The target is epoxyqueuosine reductase QueH from Bacillota, and the binder is a 64-residue minibinder.

Target sequence: MNKRLYYKLQLKELEKIQKMEDKPRLLLHSCCGPCNTYPMEYLSEFFDLTLFFNNHNIYPEAEYQRRFAELLKYVEWFKKENNVVIDVVQPAYDNESYYELLKHRADEKEGGKRCTMCFALRMKEAMQYAAQHNYDYMTTVMTISRHKNSMVLNQIGERLQRSYPHVKYFYSDFKKDDGYRKSIQISRKHNMYRQTYCGCQFSLNVRRSLEAYRKERHETSTK

Starting binder, the first template: NDEDMTDEEVEEMLEELREEFIERFDERWDDVFNGSASAEEFDDFFDAMYDLLEEQEERFENSQ

Computed backbone of the complex, before any changes:
């Protein structure tokens, strides 16, 4: 039904691409190792693929570096296993600028307006890079997530395409065709690091509060 | 279910979504994302954008 709109657009565009003599170039905004597994495998059949890891939201820097290292480990394995070329681009990490833009929304619900701005900022940077480096397409792996609204992500991509008209936004819903489960299976096969929070300081603060509550409850029950 | 929509119906739906977004947000988008918008204008933009996206999603669900 309507929730399959972007998946239908995804499939329709792939039909056009399959008729082309050469694979077009796609820049894939990639947020973490596990989220990237199925979308990368899927898209590699249709595109000359570059992964773009600009997740300035991830805090602290040690977590950012860990998530990037897990992504690279999987990508290097996949390239060797399938004898393909996949490029990875990592711009300079800048959590400070991200935090300054969003700190006044610290108390907002996860998945709400703060997170929508987070998506838009990261997707904008990816689209700018794609335009500057003559990519044919840009999209994001974030539509694999059960916690992110695919309609929101695709409408942000649609709007960005108007600002950068020489790059097509590739509409996607990677949850469809059992994509979320496929990503989990690949992640488990590779023993990938499983993050315990979305990545930003605001989500980390919520995670830390839950851990403190559980510790306090355990200590009072032993006394 | 997903076989209900023709290619023409999909394209019409996408154009309608695009037009609604342009009408509300096209001029404000750049000010928000280049940092020239005030904190209040920033908040109002994202509040309105999120509300529109939720309205569009609900409307499509109810049209099936």
């Amino acid at each position: 039904m309507n929730k399959r709109l972007y998946y239908k657009l995804q499939l329709k565009e792939l039909e056009k691409i399959q008729k082309m003599e050469d694979k077009p170039r796609l820049l894939l905004h990639s947020c973490c190792g596990p989220c990237n597994t199925y979308p990368m495998e899927y898209l590699s059949e249709f595109f000359d693929l570059t992964l773009f890891f600009n997740n300035h939201n991830i805090y602290p820097e040690a977590e950012y570096q860990r998530r990037f290292a897990e992504l690279l480990k999987y990508v290097e394995w996949f390239k060797k296993e399938n004898n393909v070329v996949i490029d990875v681009v990592q711009p300079a990490y800048d959590n400070e600028s991200y935090y300054e833009l969003l700190k006044h929304r610290a108390d907002e619900k996860e998945g709400g307006k703060r997170c929508t701005m987070c998506f838009a900022l990261r997707m904008k940077e990816a689209m700018q890079y794609a335009a500057q480096h003559n990519y044919d397409y840009m999209t994001t792996v974030m539509t694999i997530s059960r916690h992110k609204n695919s309609m929101v992500l695709n409408q942000i991509g649609e709007r960005l395409q108007r600002s950068y008209p020489h790059v097509k936004y590739f509409y996607s819903d990677f949850k469809k065709d059992d994509g979320y489960r496929k990503s989990i299976q690949i992640s488990r096969k590779h023993n990938m690091y499983r993050q315990t929070y979305c990545g930003c300081q605001f989500s980390l603060n919520v995670r830390r509060s839950l851990e403190a509550y559980r510790k306090e409850r355990h200590e009072t029950s032993t006394k | 279910n997903d076989e209900d929509m023709t290619d023409e119906e999909v394209e019409e739906m996408l154009e309608e979504l695009r037009e609604e977004f342009i009408e509300r947000f096209d001029e404000r988008w750049d000010d928000v994302f280049n940092g020239s918008a005030s904190a209040e204008e920033f908040d109002d933009f994202f509040d309105a954008m999120y509300d529109l996206l939720e309205e569009q999603e609900e409307r499509f669900e109810n049209s099936q």

Every structure and every change in binding described here is the output of a computational model; none of it has been observed in an experiment.

The first mutant carries F33S, near the C-terminal end of the binder's helix 1, and it underperforms the template in silico. In the template, F33 lies against the target's A120 and K124, and its backbone hydrogen-bonds to K124. With serine, the model settles on no placement it trusts, so no new contacts can be read. A likely reason is that serine is too small and polar to replace the ring's greasy contact. The template keeps F33.

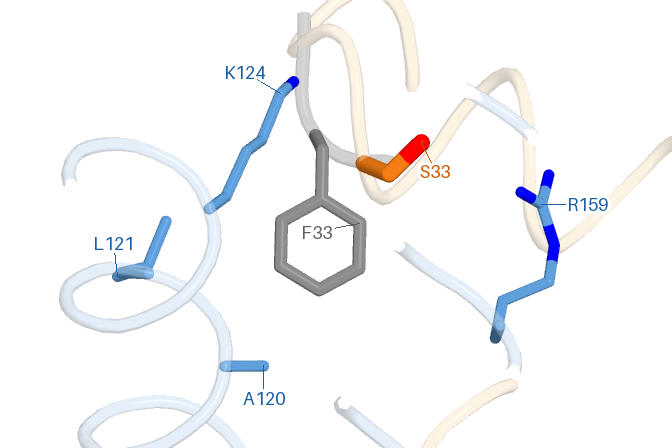
F33S, with the serine variant (orange) laid onto the earlier design's pose (old side chain gray) beside target residues A120, L121, K124 and R159 (blue). These views use one predicted model apiece and draw its polar contacts as dashes; some don't hold up in repeat predictions, and the text doesn't count them.

W29D, one helical turn earlier on helix 1, is predicted to be tolerated, with binding about the same as the template's. W29 rests on the target's R159 and L160. The aspartate mutant has no reliable pose, so what replaces those contacts is unknown. An acid near the positive charge of R159 may offset some of the lost ring, though this is only an inference. The swap is not carried forward.

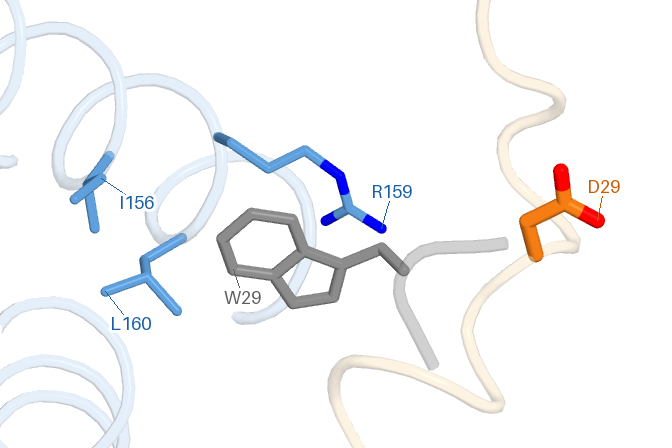
W29D, with the variant laid onto the earlier design's pose near target residues I156, R159 and L160.

On helix 2, the F46D mutant comes with a predicted loss in binding. F46 sits in the middle stretch of that helix, where its ring covers the target's T116 and M117. Once aspartate is there, the model is no longer sure how the two proteins meet. Putting a charge where an aromatic ring met the nonpolar side chain of M117 probably costs more than it returns, even with the target's K113 close by. F46 stays.

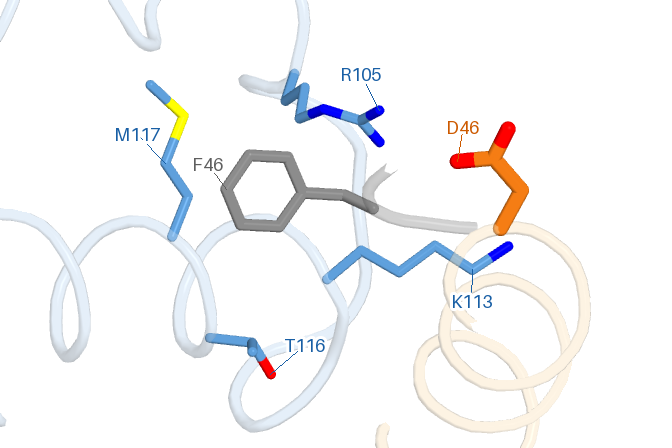
F46D, with the variant laid onto the earlier design's pose near target residues R105, K113, T116 and M117.

M13Q, in the first half of helix 1, leaves predicted binding essentially unchanged. M13 touches the target's L5, and Q13 touches the same leucine. Glutamine is about as long as methionine, which may be how it keeps the contact despite being more polar. With no predicted gain to justify it, the swap is dropped and M13 remains in the template.

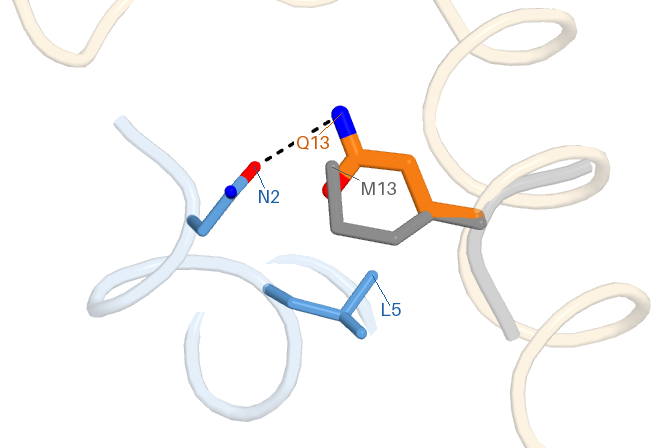
M13Q, beside target residues N2 and L5.

F46Y returns to the middle of helix 2 with a much milder change than aspartate, yet it too is predicted to impair binding. The template's phenylalanine covers T116 and M117 of the target; the tyrosine mutant yields no pose firm enough to show whether those contacts survive. Tyrosine keeps the ring and adds only a hydroxyl, so the loss suggests that this spot disfavors added polarity. The template still carries F46.

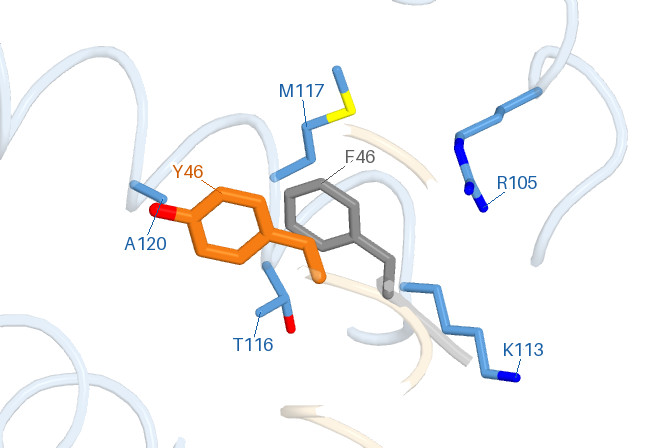
F46Y, with the variant laid onto the earlier design's pose near target residues R105, K113, T116, M117 and A120.

V10T, toward the start of helix 1, performs on a par with the template in silico. V10 meets two target leucines, L5 and L9. The model does not place the threonine mutant with confidence, so its contacts stay unknown. Threonine is close to valine in size and keeps a methyl group, which may be why the swap costs little. Valine is retained.

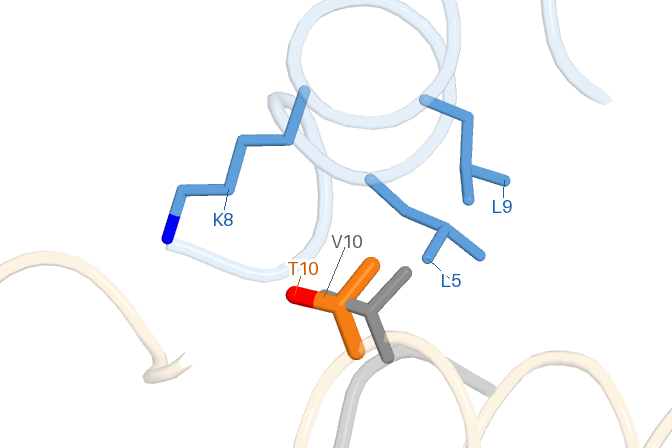
V10T, near target residues L5, K8 and L9.

D26G, in the second half of helix 1, is also predicted to be tolerated, with no real change in binding. That is surprising, because D26 forms salt bridges with the target's R159 and R162 and a backbone hydrogen bond to R159. G26 has no side chain to offer and only grazes R162. Elsewhere, the binder's M13 picks up a contact with the target's N2, but that hardly seems a like-for-like replacement. The contacts do not explain why the loss goes unpunished. D26 stays in the template.

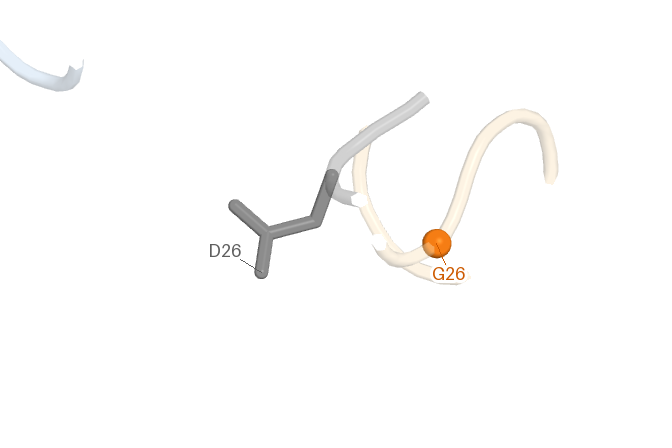
D26G, with the old binder laid onto the new pose and no target residue close enough to be drawn.

L53I, in the second half of helix 2, outperforms the template in silico by a wide margin. L53 touches the target's V152 and Q155; I53 touches V152 and M151, trading a polar neighbor for a greasy one. Around it, the binder's F21 gains Q155, D26 gains packing against R159, and W29 gains A120, while F33 loses its contacts with K124 and D47 loses its packing against K113. The branched isoleucine may fit this nonpolar patch better, but with so many contacts shifting, its own share of the gain is uncertain. L53I is carried forward, and the template now has I53.

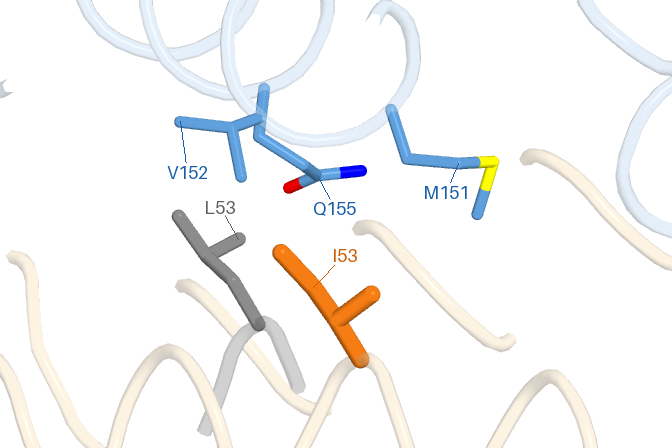
L53I, near target residues M151, V152 and Q155.

V10Q goes back to the start of helix 1, now on the I53 template, and its predicted loss is large. In this template V10 lies against the target's K8 and L9. The glutamine mutant gives no dependable pose. Glutamine is longer than valine and fully polar at its tip, a poor match for a leucine, whereas the threonine tried earlier stays close to valine's size. V10 is kept.

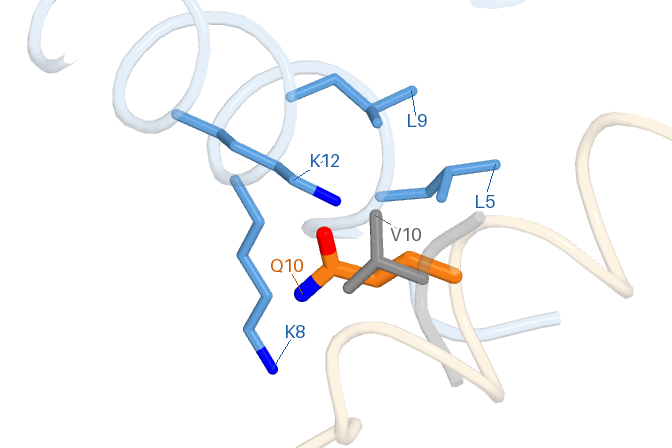
V10Q, near target residues L5, K8, L9 and K12.

R18S, in the middle of helix 1, is predicted to be strongly damaging. R18 forms a salt bridge with the target's E158, although it also sits near the like-charged R162. S18 still reaches E158 through a hydrogen bond, but the charge pairing is gone. Farther along the helix, D26 loses its salt bridge with R162 and its packing against R159, and W29 loses A120. A neutral hydrogen bond is probably a weak substitute for a salt bridge here. R18 remains.

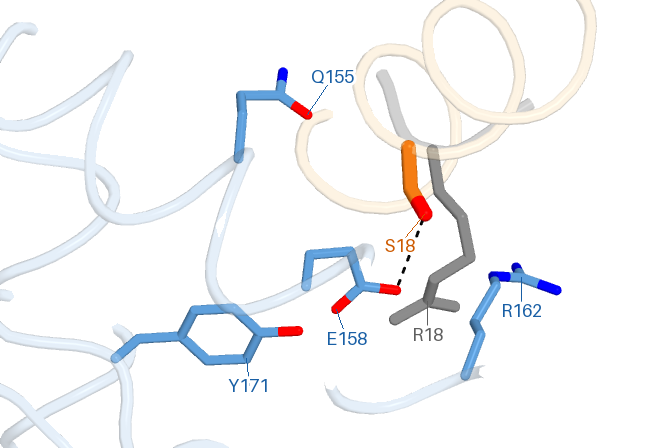
R18S, near target residues Q155, E158, R162 and Y171.

N34K, at the very end of helix 1, underperforms the template badly in silico. N34 does little at the interface, making only a marginal contact with the target's L101, so there is not much to lose. The lysine mutant nevertheless has no trustworthy pose. The target carries its own lysine, K124, in this neighborhood, so an added positive charge may be repelled. Asparagine stays.

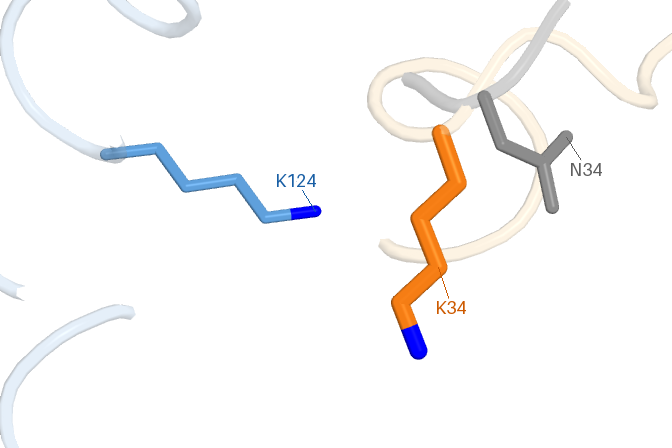
N34K, with the variant laid onto the earlier design's pose near target residue K124.

W29F, in the second half of helix 1, brings a large predicted loss. In the current template W29 spans the target's A120, I156 and R159; F29 keeps only a faint touch on R159. Nearby, D26 loses its backbone hydrogen bond to R159, F33 trades M117 for L160, and A39 loses a backbone hydrogen bond to R105. New contacts from M13 to N2 and from F42 to L121 do not make up for this. Phenylalanine is aromatic but smaller, and probably cannot cover the same area. W29 is retained.

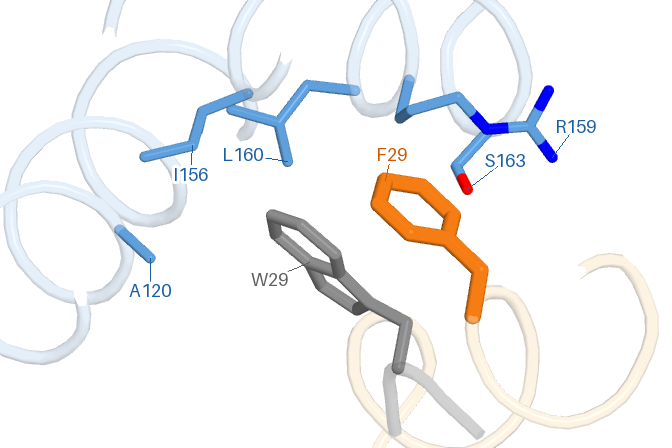
W29F, near target residues A120, I156, R159, L160 and S163.

D26E keeps the negative charge and lengthens the side chain, and it is predicted to impair binding severely. D26 holds R159 and R162 of the target through salt bridges, and also packs against R159 and hydrogen-bonds to it through its backbone. With glutamate, the model finds no arrangement it trusts. The extra length may upset a close fit, but glycine's easy passage in the earlier template makes any simple account doubtful. Aspartate stays.

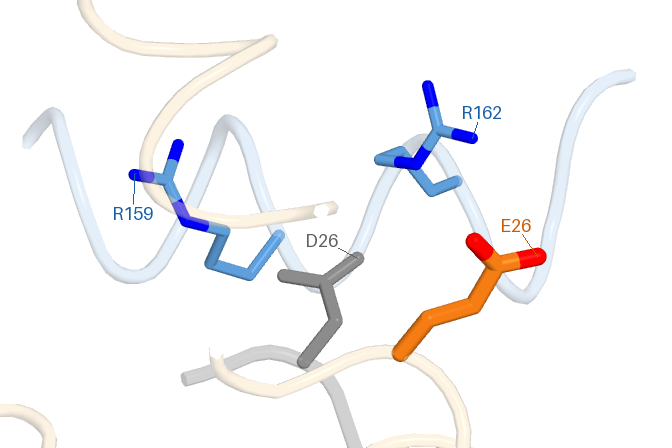
D26E, near target residues R159 and R162.

Y50F, in the middle of helix 2, removes a single hydroxyl, and the predicted loss is again large. Y50 hydrogen-bonds to the target's T116. F50 cannot, and instead lies against G112 and K113. D26, on the other helix, also loses its backbone hydrogen bond to R159. The missing hydroxyl is the plainest explanation, though the change at D26 may contribute. The template keeps Y50.

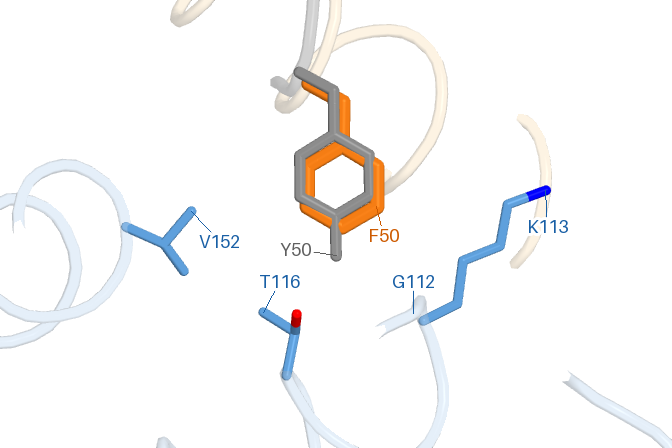
Y50F, near target residues G112, K113, T116 and V152.

R18Y puts an aromatic ring in the middle of helix 1, and the mutant falls far below the template in silico. R18's salt bridge with the target's E158 is the contact at stake, and the tyrosine mutant has no confident placement to show what takes over. Tyrosine is large but carries no positive charge to pair with E158, a shortcoming it shares with serine. R18 stays.

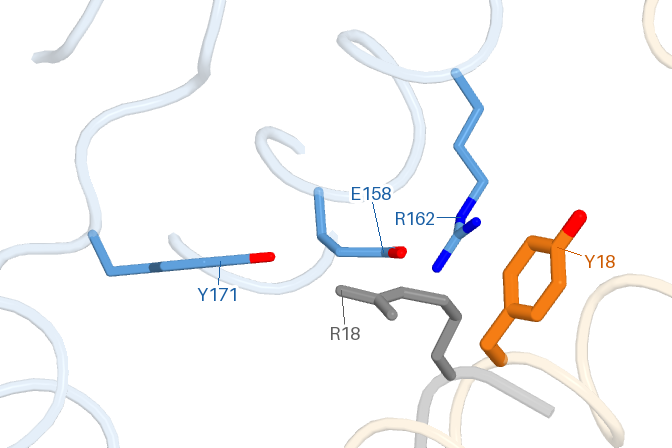
R18Y, near target residues E158, R162 and Y171.

F33L, near the end of helix 1, is predicted to improve binding, a plain gain over the I53 template. There, F33 touches the target's M117, A120 and L121; L33 keeps A120 and L121 and gives up M117. Other contacts thin out too: D7 leaves K12, F21 leaves R159, and A39 loses its backbone hydrogen bond to R105. The contact changes therefore do not account for the gain. Perhaps a smaller, flexible greasy side chain simply suits A120 and L121 better than a ring. F33L is carried forward.

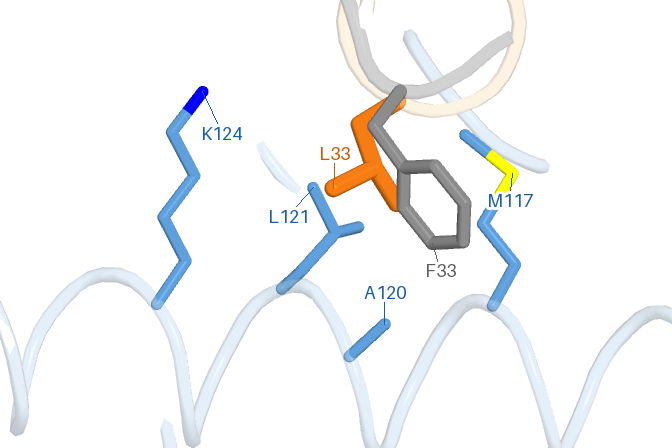
F33L, near target residues M117, A120, L121 and K124.

The best design overall is therefore the starting binder with L53I and F33L, and its predicted binding is far better than the start's.

Final binder: NDEDMTDEEVEEMLEELREEFIERFDERWDDVLNGSASAEEFDDFFDAMYDLIEEQEERFENSQ

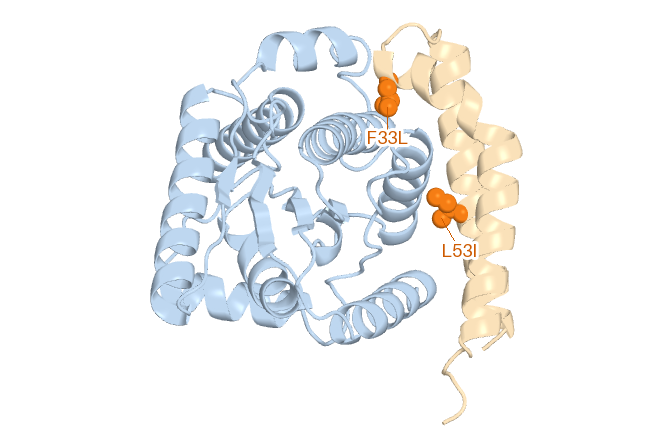
The whole final complex, with the target in pale blue, the binder in pale orange, and the side chains that differ from the start, L33 and I53, as orange spheres.

The predictions favor a two-helix binder that sets greasy side chains against the target's nonpolar patches and places charges opposite its charged residues. On helix 2, position 53 favors isoleucine over leucine against M151 and V152. Position 46 favors phenylalanine against T116 and M117, and both an acid and a mere added hydroxyl are predicted to hurt. Position 50 favors tyrosine, whose hydroxyl appears to matter for T116.

On helix 1, position 33 wants a greasy side chain against A120 and L121, with leucine ahead of phenylalanine and serine a poor choice. Position 18 favors arginine to pair with E158; neither serine nor tyrosine fills that role. Position 10 favors a small side chain such as valine beside K8 and L9. Threonine passes in the starting template, while glutamine is costly in the later one. Position 13 is more forgiving, since glutamine matches methionine there. At position 34, a lysine is best avoided.

Positions 29 and 26 call for more caution. Tryptophan and aspartate are the safest choices, facing R159 and its neighbors, yet W29D and D26G cost nothing noticeable in the starting template, while W29F and D26E cost a great deal once I53 is in place. The two templates differ, so these results cannot be compared directly, and the importance of both positions may depend on the rest of the interface.